The surface that this binder covers on a Bacillales proline iminopeptidase comprises strands near the target's N terminus, a loop bearing a phenylalanine, and a neighboring helix with charged side chains.

Target sequence: MRIEEGFINVTGGKVWYRRVMEEGNNLTPLLVLHGGPGSSSLPLHRLDKLAAGRDVIYYDQLGAGFSKGPTDPALWQLDRFVEELGQVREGLGLEEVNILGHSWGTTLLASFLLTKPNGVKSAIFSSPCLSAPRWAEDASRLLKQLPVDVQEIINRCEEDGTTDSEEYKAAMGEFAKRFICRIEVDPEERAKQKELGNLEVYNTMWGPSEFCVKGNLKEFDCTPRLHEIETPSLFLCGRYDEATPESTEYFSSLVPHSELHIFEESAHSCYREQPEEYVRVVNEFIQRVSKTID

Starting minibinder, 85 residues: RVVIDLDDVSESDLDALRALAEEVRAESEDGDPTSEELYEAFREFYRGYDDDGDEEEFYERFEIFMQLFASDDDDDSSFVVFEVS

Predicted structure:
Amino acid sequence: MRIEEGFINVTGGKVWYRRVMEEGNNLTPLLVLHGGPGSSSLPLHRLDKLAAGRDVIYYDQLGAGFSKGPTDPALWQLDRFVEELGQVREGLGLEEVNILGHSWGTTLLASFLLTKPNGVKSAIFSSPCLSAPRWAEDASRLLKQLPVDVQEIINRCEEDGTTDSEEYKAAMGEFAKRFICRIEVDPEERAKQKELGNLEVYNTMWGPSEFCVKGNLKEFDCTPRLHEIETPSLFLCGRYDEATPESTEYFSSLVPHSELHIFEESAHSCYREQPEEYVRVVNEFIQRVSKTID
Amino acid sequence: RVVIDLDDVSESDLDALRALAEEVRAESEDGDPTSEELYEAFREFYRGYDDDGDEEEFYERFEIFMQLFASDDDDDSSFVVFEVS
């Protein structure tokens, strides 16, 4: 296993990438789009095991991870990240590519595919966020599963603008342990992920929490155009995922050439919660698509 | 290709980064440190070297540091060169 790392010039700065290779790989690579927005590729490096079949490529989207530095909030726009993805493809010579997006990364992936790019052989929508209004409706239903006192804290803090309070953060924790990640995360990894994250990007584009959308993505909804995506697609999520099985199945039903997989013991972090099944499902999907292409 | 802008990086800064690279390479398994190992070493070094630097400067220098570990075992290795402007 060999790892190549470097930087690519994009609109607004430079982005760091990681390419994982094994000897004899000549199949179409997999490009991985991290979530957040403003998280990093770090937790998705668990997908390095897919390099047994093809090169696996990650990049830290501008403002996140090792691509931090720029601070101009005008950079935190969906269209700029779509342009950035194209620039990463060009900089790495990815004329043909499989693309996996996770969470916000699915928003980016769908938006990119709707520009009708050449050479995207397959698409994987991991825990999809393809309609902010629908995400908000789903979150509203999931919040009702929390203890009533937690629900009251969330409602009050959002109404009076105290979403940076300790009680709001504690309420976010109650949501997270049920619908984001149901296993304990290594504290060292959690601390590093927090350090590499960028809350300014997250707050500008999304909002103060997973369930409170106030940023410039608040009206994002590509569901009317999902039927235009002709790329063979896999939709996947956890049974307990904040990207609910109901909405994931709905999105899949709108894409002509799609498959659906639900991880029965996972929430929003399927690659952590069921890592072996995640790798197997993704690998098998890419292999099936390559066998059906003339 | 991108040429690194060296006007804001002194020769003594480059020498310090090279010395750190030698230390990290010697301490790493197989002389091939991960990006996370490089980041941890650089972060500790940078705190002791420039306690007034901002986040933008930190990542610009971290980029330079990481380029000292760029592989040269292949012609199309990811080599980034930034031009002085």

At the outset, the binder's second and third helices surround target Phe66 with Ser35, Tyr39 and Phe62, while salt bridges reach target Lys14, Lys68, Lys192 and Glu195. Each candidate is made from, and compared with, the best design so far, called the parent. All structures, and all verdicts on binding, come from calculation rather than measurement.

The first candidate combines Tyr39Leu with Glu55Arg and is a poorer predicted binder. In the parent, Tyr39 lies against target Phe66, Glu195 and Leu196 and hydrogen-bonds to that glutamate, while Glu55 pairs with target Lys68. Leucine lacks the hydroxyl and arginine reverses the charge, so either could be costly, but the candidate cannot be placed reliably enough to tell.

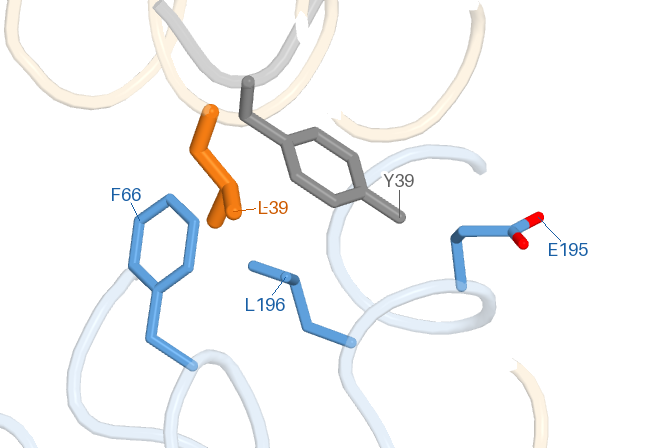
Tyr39Leu near target Phe66, Glu195 and Leu196, with the old side chain gray, the new one orange and target residues blue. Only one of the repeated predictions is pictured each time, with dashes for its possible hydrogen bonds; the discussion ignores those that don't recur across predictions.

Glu36Leu with Phe79Thr gives a predicted gain, and this candidate becomes the parent. The binder shifts, and position 36 leaves target Leu42 for Lys192, whose hydrocarbon stem may suit leucine. Thr79 just grazes target Glu5, where phenylalanine had no lasting contact. Neither swap can be credited alone.

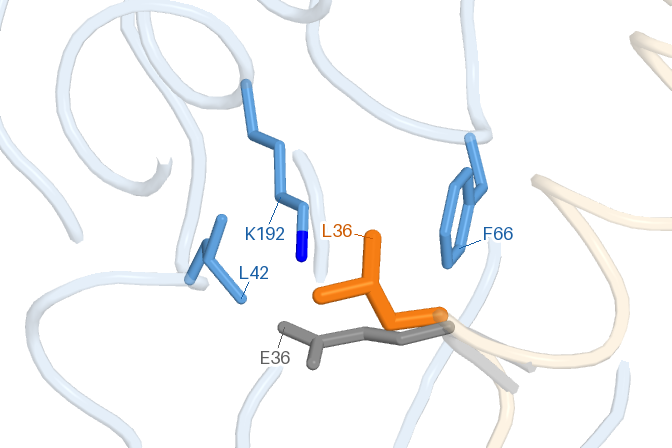
Glu36Leu with target Leu42, Phe66 and Lys192.

Phe82Tyr and Ser85Asp leave predicted binding about the same, so the parent stays. In a shifted pose, the ring at 82 moves from target Glu4, Tyr17 and Leu92 to Ile3 and Glu5, pairing backbones with Ile3 and hydrogen-bonding to Glu5 and Arg18. Position 85 loses a faint contact with target Asn9. New hydrogen bonds need not yield a net benefit when other contacts are surrendered.

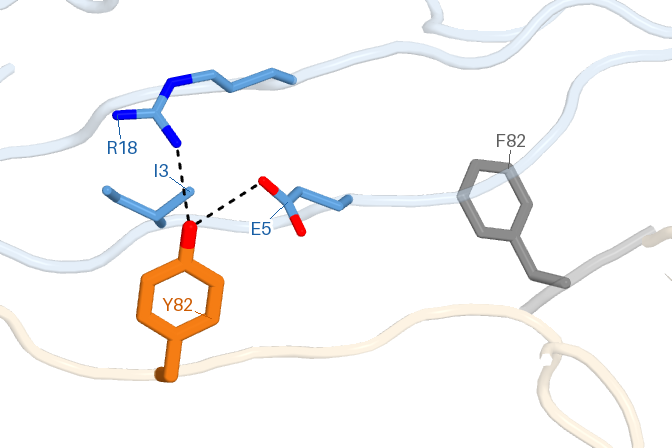
Phe82Tyr with target Ile3, Glu5 and Arg18, the old binder superimposed on the new pose.

With Tyr59Trp and Glu63His, the design is predicted to bind more tightly, and both swaps are kept. As the pose adjusts, the larger ring at 59 retains target Lys68 and adds Gly69 and Leu196. His63 gives up a salt bridge to target Lys14 but stays against Phe7 and hydrogen-bonds to the backbone of Phe66 and Lys68. Binder Ser35 also gains hydrogen bonds to target Trp16 and the Glu5 backbone. A closer fit around the loop plausibly outweighs the lost charge pair.

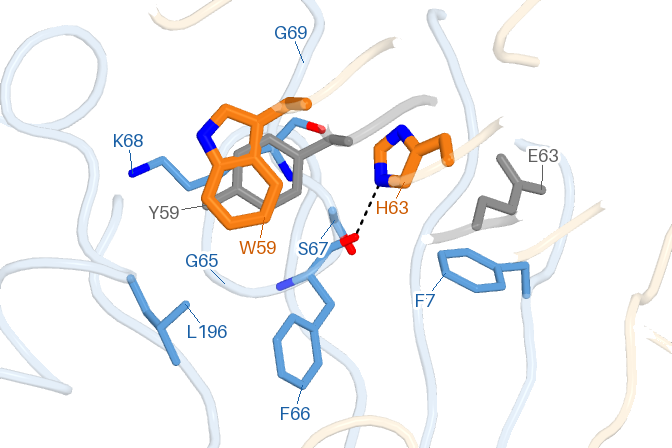
Tyr59Trp and Glu63His with target Phe7, Leu196 and the loop from Gly65 to Gly69.

Arg1His plus Glu40Arg makes no appreciable difference to the score and is not retained. Position 1 only skims the target with either side chain. Arg40 replaces a salt bridge to target Lys192 with a close pair of positive charges, and the contacts do not explain why this is tolerated.

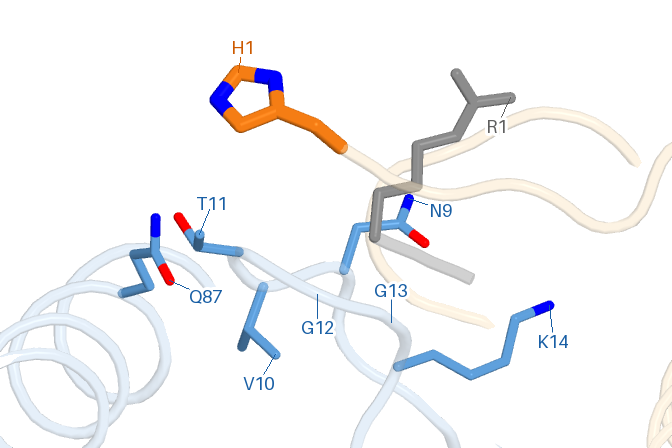
Arg1His beside target Asn9 through Lys14 and Gln87.

The candidate carrying Glu40Lys and Arg43Tyr is disfavored by the calculation. Glu40 had paired with target Lys192 and Arg43 with target Glu195, whereas neither replacement holds a steady contact. The binder moves, and its Glu55 also loses target Lys68. The combined loss of salt bridges is a likely cause.

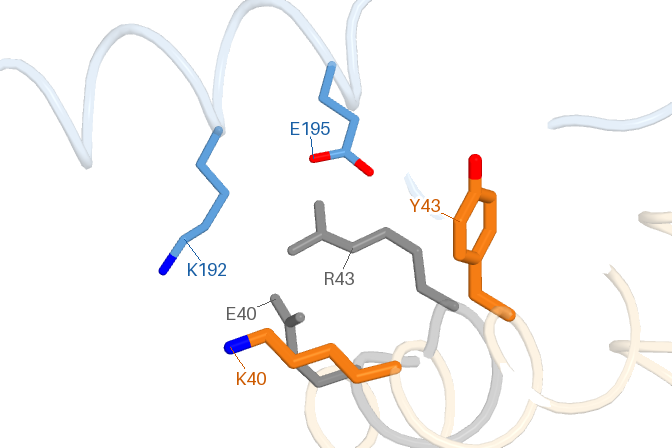
Arg43Tyr and Glu40Lys with target Lys192 and Glu195.

Arg1Thr and Glu83Leu together score level with the parent, which stands. Thr1 drops a marginal contact with target Asn9. Position 83 exchanges a salt bridge to target Arg2 for nonpolar contact with Phe7, and in the altered pose binder Val81 pairs backbones with target Glu5. The gains and losses may simply cancel.

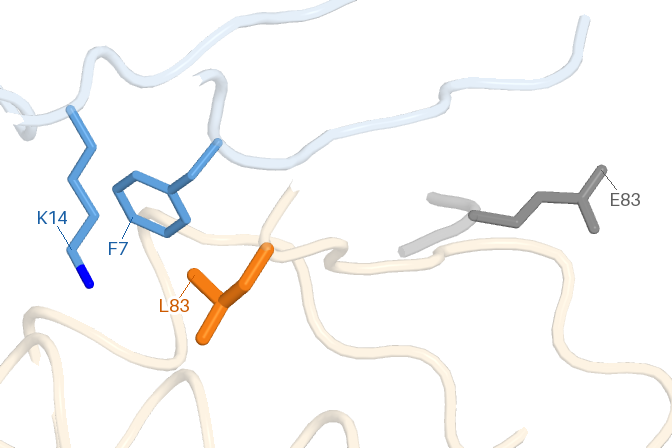
Glu83Leu with target Phe7 and Lys14, the old binder overlaid on the new pose.

Val2Gln, Tyr39Leu, Glu56Arg and Ser78Thr produce a predicted loss. Leu39 still reaches target Phe66 but not Glu195 or Leu196, and binder Arg43 no longer rests against that glutamate. Gln2 loses packing with target Lys14, and Thr78 a backbone hydrogen bond with target Asn9, while position 56 stays on target Thr71. Both candidates with Leu39 fare worse, which casts suspicion on the shorter side chain without isolating it.

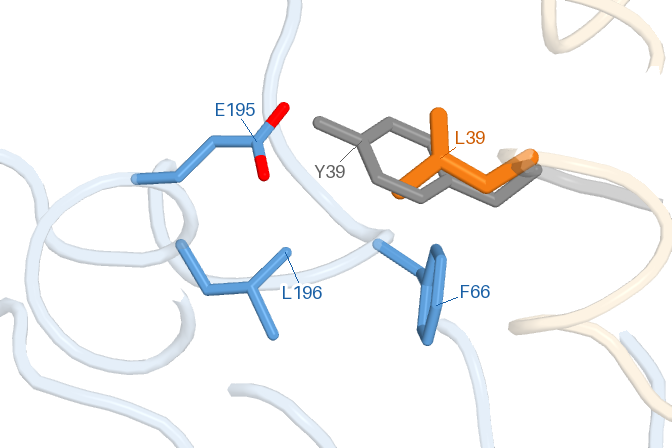
Tyr39Leu with target Phe66, Glu195 and Leu196.

Predicted binding is essentially unchanged by Glu56Met and Val80Ile, and neither is adopted here. Methionine touches target Thr71 as glutamate does, suggesting that this contact needs no charge. Ile80 preserves backbone pairing with target Phe7 and adds packing there, to no evident advantage.

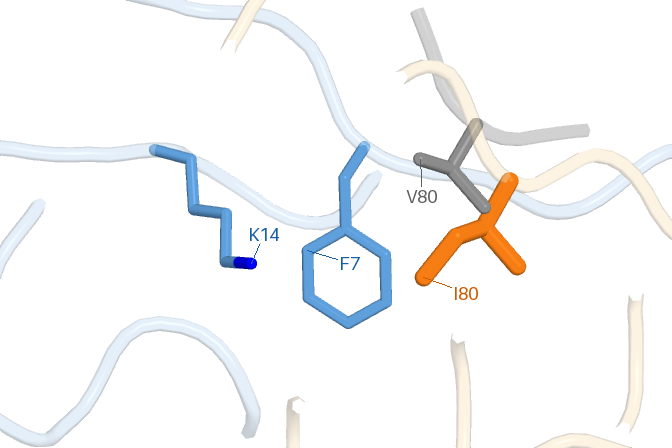
Val80Ile with target Phe7 and Lys14.

Leu6Ile, Ser35Ala, Arg43Lys and Val80Ile are jointly neutral in the calculation and are set aside. Position 6 makes no stable contact. Ala35 loses the hydroxyl's hydrogen bonds but keeps a backbone bond to target Glu5 and still nestles against Trp16 and Phe66, so small size may matter more than polarity. Lys43 maintains the salt bridge to target Glu195. Ile80 loses its backbone pairing, and binder Glu55 its salt bridge, without a clear net cost.

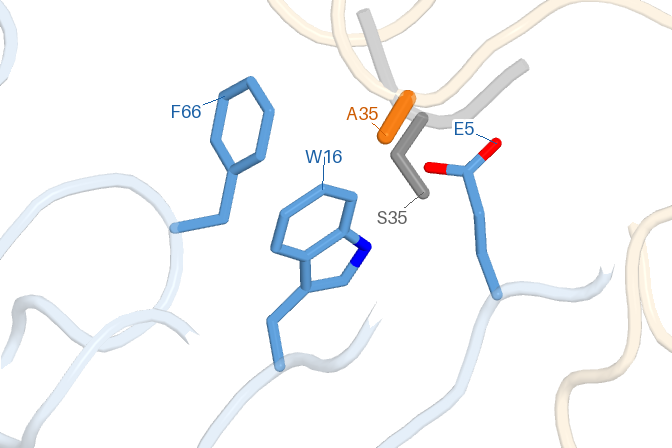
Ser35Ala with target Glu5, Trp16 and Phe66.

A candidate with Tyr39Asn and His63Gln is predicted to bind far more weakly. Gln63 reproduces the contacts of histidine. Asn39 keeps target Phe66 and finds a hydrogen bond to Lys192, but lets go of Glu195 and Leu196, while binder Ser35 parts from target Trp16. Removal of the broad tyrosine ring is therefore the likelier explanation.

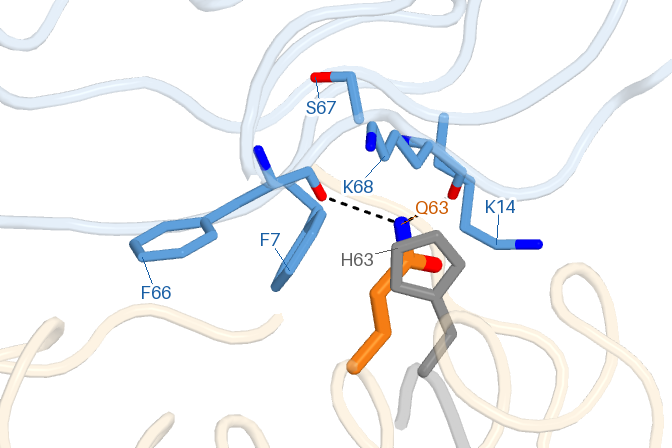
His63Gln with target Phe7, Lys14, Phe66, Ser67 and Lys68.

Thr34Ser with Phe82Tyr is superior by the score and supplies the new parent. Position 34 only brushes target Glu5, before and after. Position 82 slides along the target strand, moving its backbone pairing from Glu5 to Ile3 and forming hydrogen bonds to Glu5 and Arg18, which a hydroxyl makes possible. Binder Val80 now pairs with target Glu5, and binder Leu36 meets target Phe66. Tyr82 brought no gain alongside Ser85Asp in an earlier parent, so any benefit appears to depend on context.

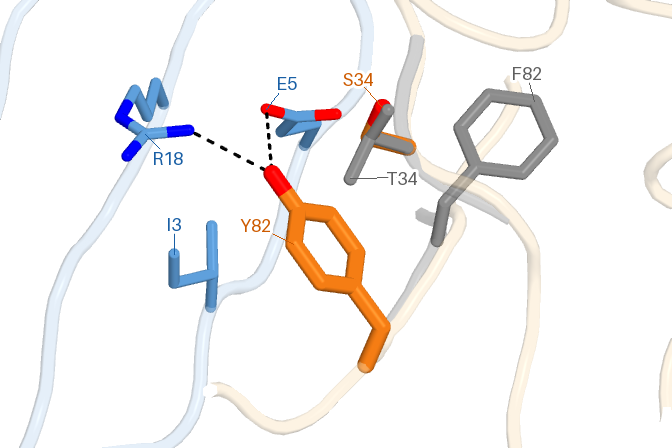
Phe82Tyr and Thr34Ser with target Ile3, Glu5 and Arg18, the old binder superimposed on the new pose.

Introducing Glu40Gln and Phe62Val yields a poorer predicted binder. Uncharged Gln40 forfeits the salt bridge to target Lys192, and Val62 falls short of target Phe66, although binder Met66 now touches that ring. Binder Glu55 also loses its salt bridge. Since a charge reversal at 40 was tolerated earlier, the missing aromatic contact is the stronger suspect.

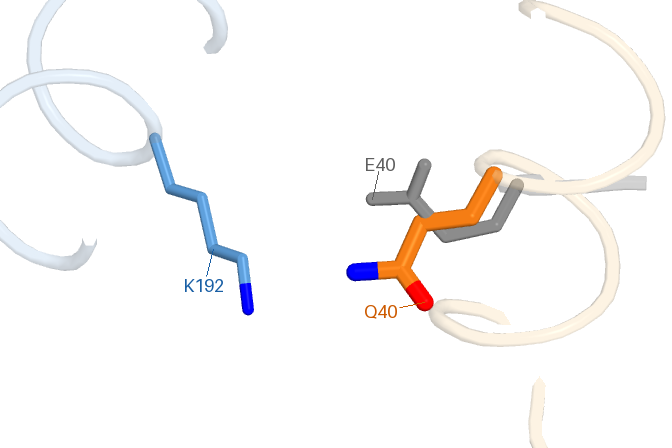
Glu40Gln with target Lys192.

Arg1Trp and Val2Ile bring neither a predicted gain nor a loss, and the parent is unchanged. Tryptophan, like arginine, scarcely reaches target Asn9. Ile2 acquires contacts with target Asn9 and Lys14, but this peripheral packing seems to count for little.

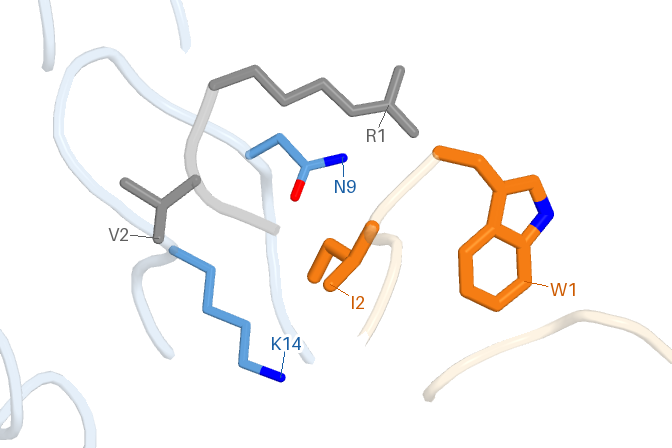
Val2Ile and Arg1Trp with target Asn9 and Lys14, the old binder overlaid on the new pose.

The combination of Ile4Thr, Asp15Ala, Met66Trp and Val80Ile is favored by the calculation and carried forward. Positions 4 and 15 have no persistent target partner, and Ile80 keeps the backbone bond to target Glu5 while losing its packing there. Where binder Met66 touched only target Phe7, Trp66 spreads across Glu5, Gly6 and Phe7. Glycine leaves room for a flat ring to lie on a strand, making this a plausible, though not isolated, source of the gain.

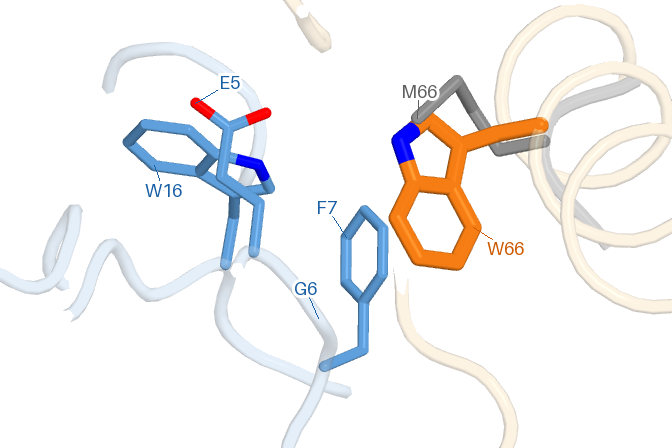
Met66Trp with target Glu5, Gly6, Phe7 and Trp16.

After Val2Ala and Glu23Asp, the design is a comparable predicted binder and does not replace the parent. This is consistent with the structure, in which neither position engages the target before or after the swaps.

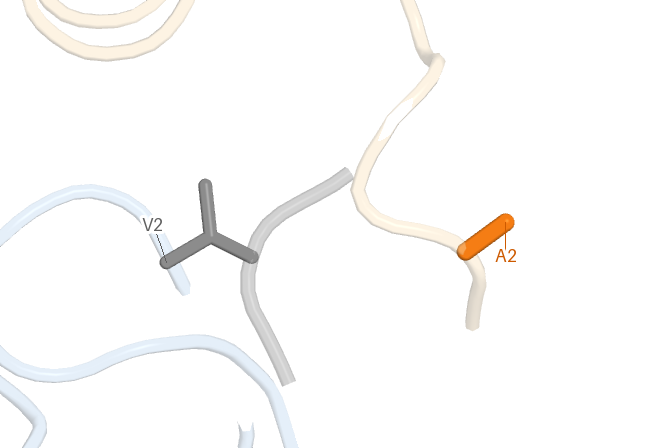
Val2Ala, with the old binder laid over the new pose and no target residue near enough to draw.

Phe62Asp with Tyr82His results in a large predicted loss. Asp62 abandons target Phe66, whose nonpolar ring is a poor partner for a carboxylate. His82 retains hydrogen bonds to target Ile3 and Glu5 but no longer packs against them. The binder shifts, with its Tyr39 and Arg43 coming against target Lys192 and its Glu55 and Glu56 losing their partners. Lost packing at either swapped position could contribute.

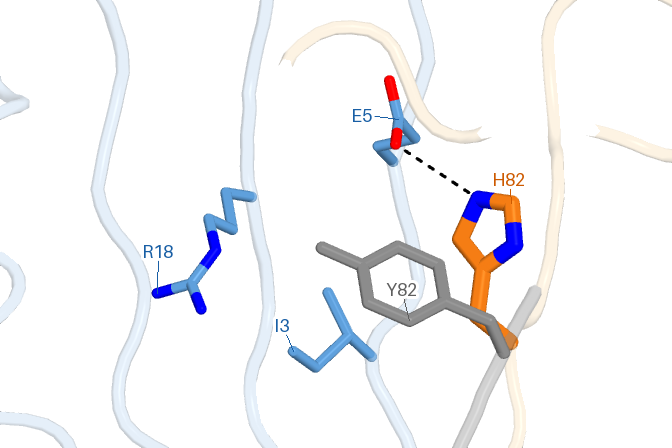
Tyr82His with target Ile3, Glu5 and Arg18.

The best design overall carries Ile4Thr, Asp15Ala, Thr34Ser, Glu36Leu, Tyr59Trp, Glu63His, Met66Trp, Phe79Thr, Val80Ile and Phe82Tyr. It is a far better predicted binder than the start, and its interface is modelled with confidence.

Final sequence: RVVTDLDDVSESDLAALRALAEEVRAESEDGDPSSLELYEAFREFYRGYDDDGDEEEFWERFHIFWQLFASDDDDDSSTIVYEVS

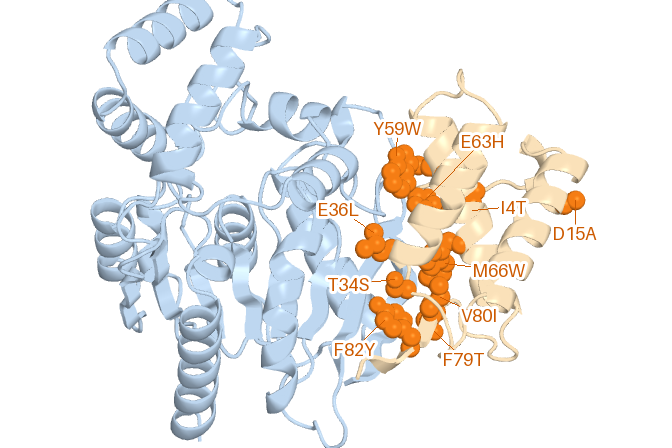
The final complex, with the target pale blue, the binder pale orange and side chains that differ from the start as orange spheres.

The predictions favor a binder that encloses target Phe66 with a small residue at 35, leucine at 36, tyrosine at 39, tryptophan at 59 and phenylalanine at 62. Histidine at 63 adds a hydrogen bond to that loop's backbone. Along the target's N-terminal strand, the favored design lays a broad ring from binder position 66, pairs backbones through binder positions 80, 82 and 84, and uses Tyr82 for both packing and hydrogen bonding.

Around this core, binder Glu40, Arg43 and Glu55 complement target Lys192, Glu195 and Lys68, respectively. The bridge at 40 or 55 appears dispensable, but losing all three accompanies a predicted loss. Swaps at binder positions 1 and 2 seem to offer little. Above all, the predictions argue against smaller, nonaromatic residues at 39 and 62: although each comes with other swaps, every candidate that removes either ring is predicted to bind more weakly.